Biochemist: An aspartate on a target loop sits among several side chains of this nanobody's CDR3. The target is a CysB-like transcriptional regulator from Blautia.

Target sequence: MISLKKDEYKAVLPVDHPLAEKKLLDYEDLNDQSFLLLEHGGKTEVSELLEKNHAHPNIRFTTWEDYAIMSMVERGLGVGVLPDMILRRIPYQIAIRSFRNPYFREIGLVMKDRTKLTPATRKFIEYLTINERLERL

Starting nanobody: EVKLVESGGGLVQPGGSLRLSCAASGFFVELFNMGWYRQTPGKQRDLVADITSKGKTNYGDSVKGRFTISRDNTKNTVYLQMNSLKPEDTAVYYCARKRGRNPYIVSYWGQGTQVTVSS

Here is the predicted structure of the unmutated complex.
């Protein structure tokens, strides 16, 4: 596996949620909050984040669609946790907050042999790198 | 769509009681600081009572001891129990979803319900 980048998990809140007044969140701030769980493809990285950091939200809804979570947060149906990469240049009016102790996911490619990269594969890797930089701008 | 619908207003004699209800839809009241405000003609809306997302309550001086704000998260409803009503309590009462703890910043207002205290 070639690691291309790390992606930080962030809290997403209604803009008028009381927690949005904090600059940084602790994971215990999520305790008893109505929570919208991102559940994706049999592995739930957000569930693992909650478990490892001893957070105990009140899970109200589970979906694999990250834009559904953002839309529901905007309306005031809960708080959530989403990766930073998908929170760039979004059309939703939501508050985004870092955790004091950040939690990351790895984004990478799985290859058998790096010496056999085709021109198409090299261009794909370049695209991912360039796109990540453009999202930061 | 965020919506707040007040009910329970009406005409009551001095010393009487009313219970106002604010049914919320499109969001969960437990996530927010919620409040009751009132307005008489020609004046600004004044804070009557508020309740934080954690359940802590605060009251205006003129209503303290007579009014009680509460909420029922399962019914998604905020209440204002008004006892020992006086003619000066006559106003349109509004439910509000507040931004944070600042009593002067409101994100959403209801349509209001009239309370009239008269002999």
């Amino acid at each position: 596996m070639i690691s291309l980048k790390k992606d930080e998990y962030k809290a997403v809140l209604p803009v008028d949620h009381p927690l949005a007044e904090k600059k940084l969140l602790d994971y215990e701030d999520l305790n008893d909050q109505s929570f919208l769980l991102l559940e994706h493809g049999g592995k739930t990285e957000v569930s693992e984040l909650l478990e490892k950091n001893h957070a105990h939200p009140n899970i109200r809804f589970t979906t694999w669609e990250d834009y559904a979570i953002m839309s529901m947060v905007e309306r005031g149906l809960g708080v959530g946790v989403l990766p930073d990469m998908i929170l760039r240049r979004i059309p939703y009016q939501i508050a985004i907050r870092s955790f004091r102790n950040p939690y990351f996911r790895e984004i990478g490619l799985v290859m058998k042999d790096r010496t056999k990269l085709t021109p198409a594969t090299r261009k794909f890797i370049e695209y991912l790198t360039i796109n990540e930089r453009l999202e930061r701008l | 769509e965020v919506k707040l619908v007040e009910s329970g207003g009406g005409l009551v004699q001095p010393g009487g009681s009313l219970r106002l209800s604010c049914a919320a839809s499109g969001f969960f009241v437990e996530l927010f600081n919620m409040g009751w405000y009132r307005q008489t003609p020609g004046k600004q809306r004044d804070l009557v009572a508020d309740i934080t997302s954690k359940g802590k309550t605060n009251y205006g001086d003129s209503v303290k001891g007579r009014f009680t704000i509460s909420r029922d998260n399962t019914k998604n409803t905020v209440y204002l129990q008004m006892n020992s009503l006086k003619p000066e309590d006559t106003a349109v009462y509004y439910c509000a979803r507040k931004r944070g703890r600042n009593p002067y910043i409101v994100s959403y207002w209801g349509q209001g319900t009239q309370v009239t205290v008269s002999s």

How do the two meet?

Structural biologist: Every structure and binding outcome here is predicted from a modeled interface, not measured. Numbering runs sequentially along each chain, without an antibody scheme. Your aspartate is target D16. It forms a salt bridge with binder R97 and a hydrogen bond with S107, while R99 rests against it. The backbone of binder R101 hydrogen-bonds to target E21.

In CDR1, F27 lies against target G76, and F28 against R60 and L77, with a backbone hydrogen bond to G76. Binder E30 makes polar contacts with target S34 and R60. Binder L31 nestles among target H17, S34, L77 and G78, while F32 covers P14, D16, H17 and G76. This design is our first baseline, and substitutions always refer to the binder.

Biochemist: What does K98->I + R99->N do?

Structural biologist: Predicted binding is far weaker. In the baseline, K98 only grazes target D16 while R99 lies against it. The variant has no reliable pose, so I cannot describe new contacts or separate the two substitutions.

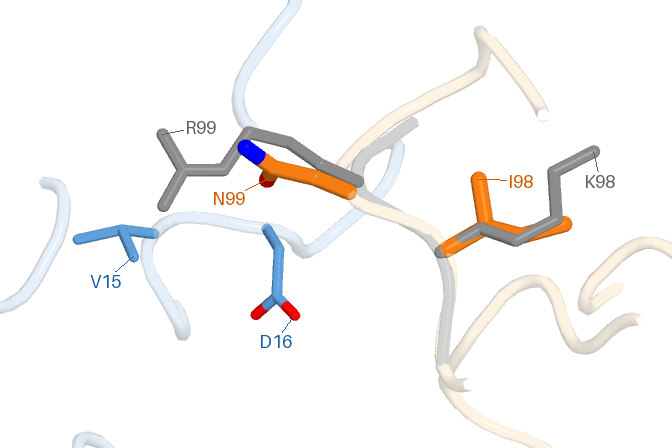
K98->I + R99->N is overlaid on the baseline pose near target V15 and D16, with old side chains gray, new ones orange and target residues blue. Each close-up shows one of several predicted models, with close polar atoms joined by dashes; the description keeps to bonds found in a majority of the models.

Biochemist: And K54->D + R99->Y?

Structural biologist: It underperforms badly in silico. Binder K54, in CDR2, has no consistent target contact beforehand, whereas the arginine beside target D16 is again replaced. The model cannot place this design with confidence.

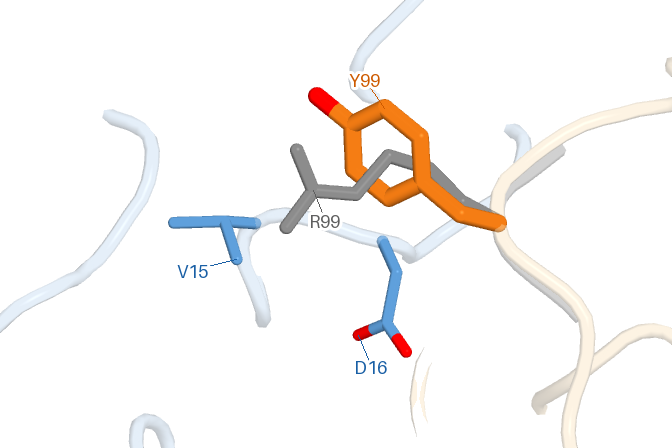
R99->Y is overlaid on the baseline pose near target V15 and D16.

Biochemist: What about R99->Y + Y104->L?

Structural biologist: Predicted binding is greatly reduced, again without a dependable pose. Binder Y104 has no steady partner on the target in the baseline. All three designs remove R99, which suggests that its long, positive side chain suits the acidic D16, although none changes it alone.

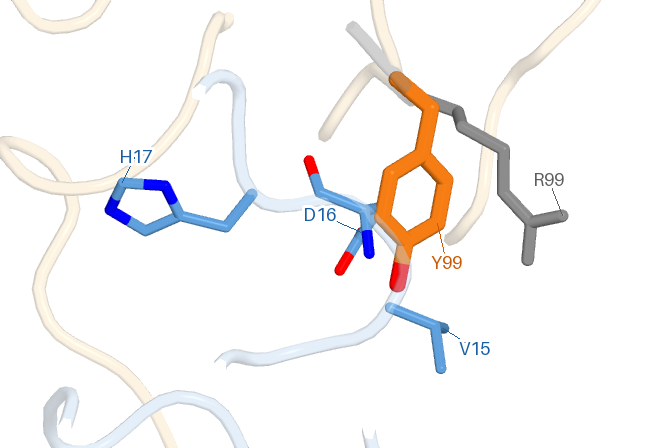
R99->Y is overlaid on the baseline pose beside target V15, D16 and H17.

Biochemist: How does R101->S fare?

Structural biologist: Predicted binding is improved, and this becomes the baseline. Serine keeps the backbone hydrogen bond to target E21 and adds one through its side chain. Binder N33 also settles against target P18. A short hydroxyl probably fits beside this glutamate better than the arginine, which forms no salt bridge there despite its charge.

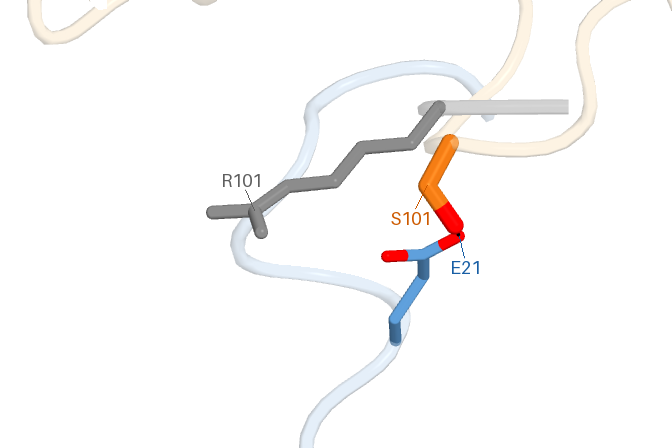
R101->S is shown with target E21.

Biochemist: What happens with K98->I + I105->K?

Structural biologist: The pair outperforms the baseline in silico, and both substitutions carry forward. The contacts don't explain why: position 98 still only grazes target D16, position 105 has no consistent partner either way, and binder N33 loses its packing against target P18. I98 is evidently acceptable here, which further implicates R99 in the earlier design containing it.

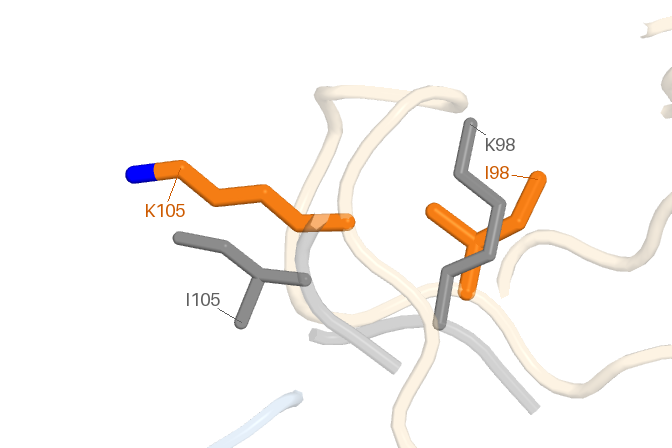
K98->I + I105->K is shown, with no target residue near enough to draw.

Biochemist: And F27->Y + F32->M?

Structural biologist: Predicted binding is weaker, so both phenylalanines stay. Tyrosine at 27 still lies against target G76. Methionine at 32 keeps target P14, D16 and H17 but loses G76. A flat ring may span those two loops better, though either substitution could be responsible.

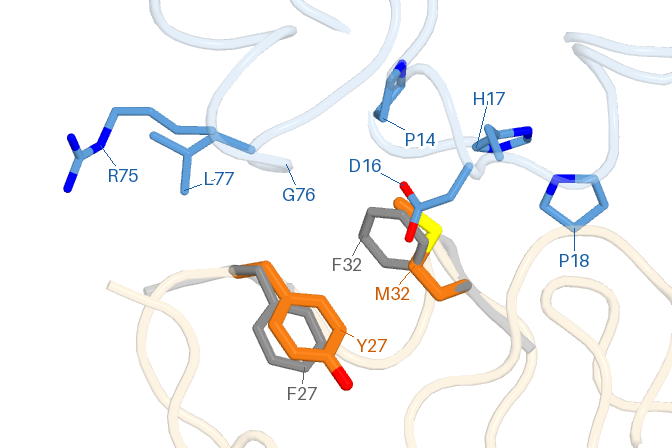
F27->Y + F32->M is shown among target P14, D16, H17, P18, R75, G76 and L77.

Biochemist: What does N102->G give?

Structural biologist: A large reduction in predicted binding. Both residues merely brush target E21, but binder L31 loses a backbone hydrogen bond to target H17 that the current baseline has. Glycine may loosen CDR3 and disturb how CDR1 sits, though the local contacts say little.

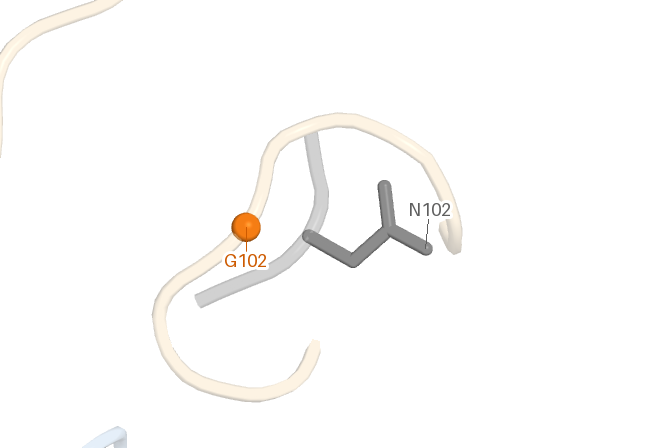
N102->G is shown, with no target residue close enough to include.

Biochemist: How about E30->G + L31->I?

Structural biologist: Predicted binding is stronger, making this the baseline. Glycine gives up the hydrogen bond to target S34 and the salt bridge to R60. Isoleucine keeps leucine's contacts with target H17, S34, G76, L77 and G78, including the backbone bond, and also reaches P14. Binder F28 gains target S34, while F32 loses H17. Better packing may outweigh the lost polar contacts, but neither substitution can take the credit alone.

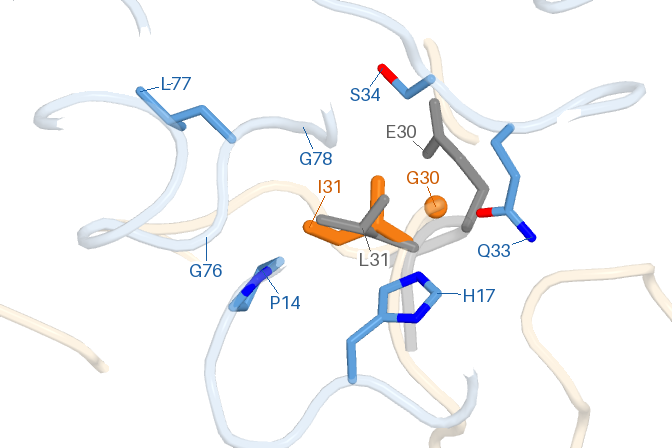
E30->G + L31->I is shown with target P14, H17, Q33, S34, G76, L77 and G78.

Biochemist: What comes of F27->P + F28->G?

Structural biologist: That design underperforms by a wide margin in silico. Proline meets target R75 in place of G76. Glycine loses F28's packing against target S34, R60 and L77 and its backbone bond to G76, leaving only glancing contact. Binder F32 regains target H17, but that apparently cannot make up for so much lost aromatic surface.

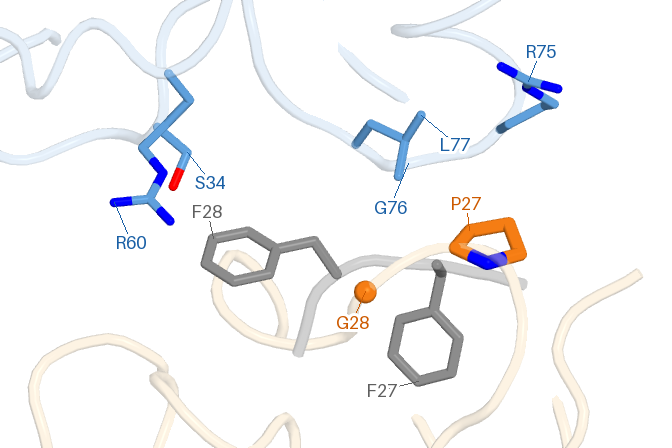
F27->P + F28->G is shown with target S34, R60, R75, G76 and L77.

Biochemist: And G100->P + S107->D?

Structural biologist: Predicted binding is much weaker, and no trustworthy pose emerges. In the baseline, G100 bonds to target D16 backbone to backbone, and S107 also hydrogen-bonds to it. Proline has no amide hydrogen to donate, and aspartate would bring a like charge near D16, so either could plausibly do harm.

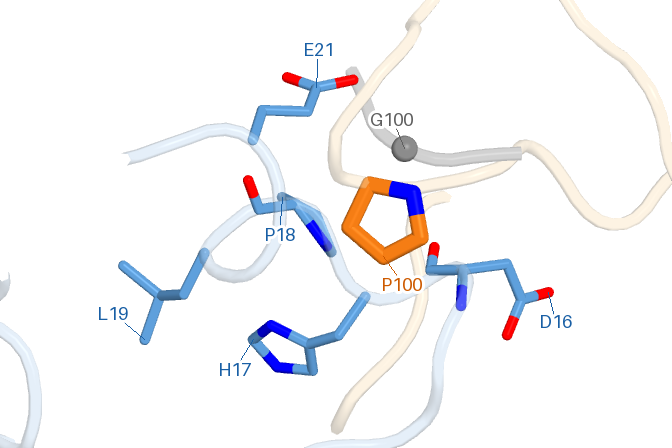
G100->P is overlaid on the baseline pose near target D16, H17, P18, L19 and E21.

Biochemist: How does I31->M compare?

Structural biologist: It outperforms the baseline in silico and replaces it. Methionine touches the same target residues as isoleucine and keeps the backbone bond to H17. Elsewhere, binder F32 regains target H17, R97 bonds to the backbone of target R75, and S107 packs against D16. Binder F28 loses target S34, and K54 loses a hydrogen bond it has by now to the backbone of target N31. The flexible, unbranched side chain may let the surrounding interface settle more snugly.

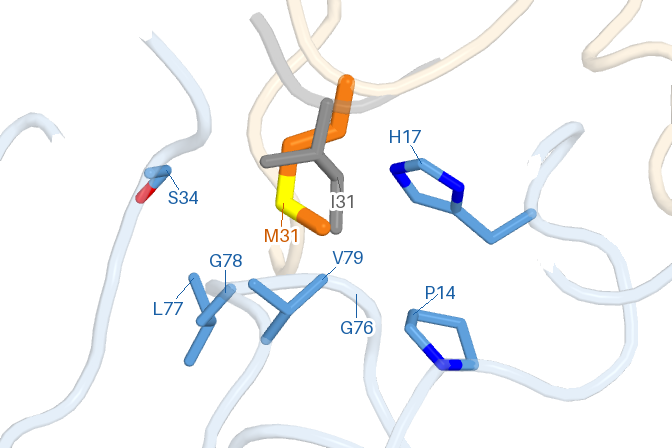
I31->M is shown among target P14, H17, S34, G76, L77, G78 and V79.

Biochemist: What about N33->L?

Structural biologist: Predicted binding is reduced. Asparagine only skims target P18, and leucine makes no consistent contact. Yet backbone hydrogen bonds disappear from binder M31, G100 and S101 to target H17, D16 and E21, respectively. I infer that N33 helps hold the two binder loops in position.

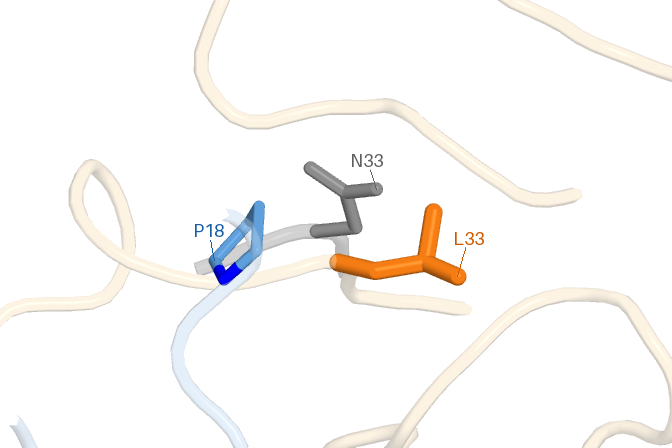
N33->L is shown with target P18.

Biochemist: And M31->W?

Structural biologist: With tryptophan, predicted binding is far weaker. Methionine fits among target P14, H17, S34 and the G76 loop, whereas this variant cannot be placed reliably. The rigid double ring is probably too bulky for a pocket that accepts leucine, isoleucine and methionine.

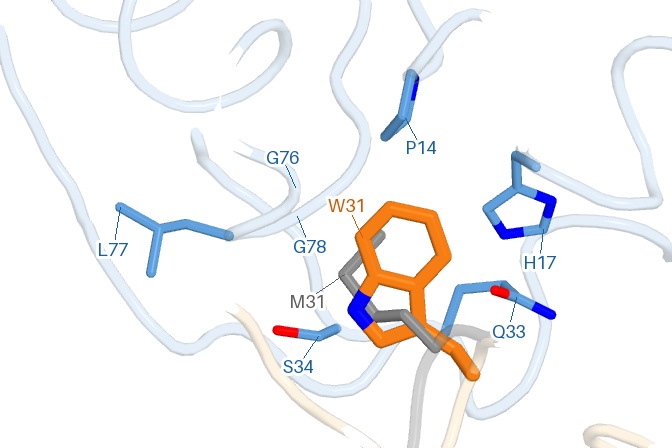
M31->W is shown with target P14, H17, Q33, S34, G76, L77 and G78.

Biochemist: What does F32->M + N102->D do?

Structural biologist: It underperforms in silico. Methionine at 32 keeps target P14 but loses D16, H17 and G76, and binder M31 stops packing against H17. Aspartate at 102 brushes target E21 as asparagine does, now with a like charge. Lost packing is a plausible cause, but repulsion could contribute.

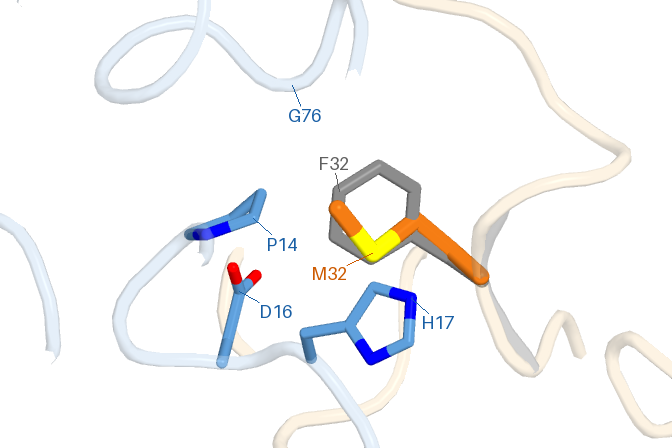
F32->M is shown with target P14, D16, H17 and G76.

Biochemist: How does G100->A fare?

Structural biologist: Predicted binding is weaker, so glycine stays. Alanine rests against target P18 but loses the backbone bond to D16. Binder M31 and S101 also lose their backbone bonds to target H17 and E21. Even a methyl group seems enough to shift this close-fitting loop.

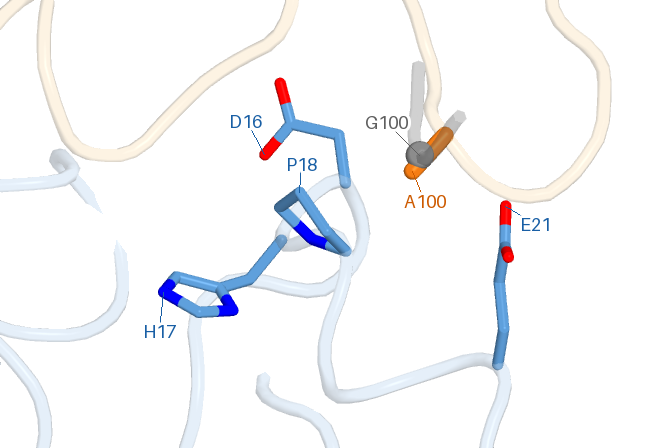
G100->A is shown with target D16, H17, P18 and E21.

Biochemist: Which design ranks highest overall?

Structural biologist: The one carrying E30->G + L31->M + K98->I + R101->S + I105->K relative to the start. Its predicted binding is far stronger than the starting nanobody's, and its interface is modeled with confidence.

Final sequence: EVKLVESGGGLVQPGGSLRLSCAASGFFVGMFNMGWYRQTPGKQRDLVADITSKGKTNYGDSVKGRFTISRDNTKNTVYLQMNSLKPEDTAVYYCARIRGSNPYKVSYWGQGTQVTVSS

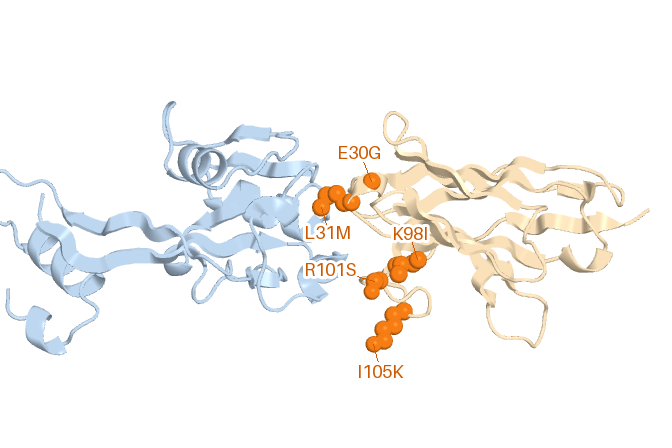
The whole final complex is shown with the target pale blue, the binder pale orange and side chains that differ from the start as orange spheres.

Biochemist: So what does this target want from a binder?

Structural biologist: The predictions favor a hydrophobic CDR1 beside a polar CDR3. In CDR1, that means aromatic rings at 27 and 28 against the target's G76 loop, phenylalanine at 32 reaching across to P14 and H17, and a medium-sized hydrophobic residue at 31, preferably methionine. The salt bridge from binder position 30 appears dispensable.

In CDR3, they favor surrounding target D16 with arginines at 97 and 99, serine at 107 and the backbone of glycine at 100, while serine at 101 bonds to target E21. Both binder asparagines, N33 and N102, are worth keeping despite their slight contact.

The predictions disfavor tryptophan at 31, leucine at 33, even a small side chain at 100 and glycine at 102. Paired substitutions also argue against replacing R99, removing the CDR1 rings or placing acidic side chains beside target D16 and E21.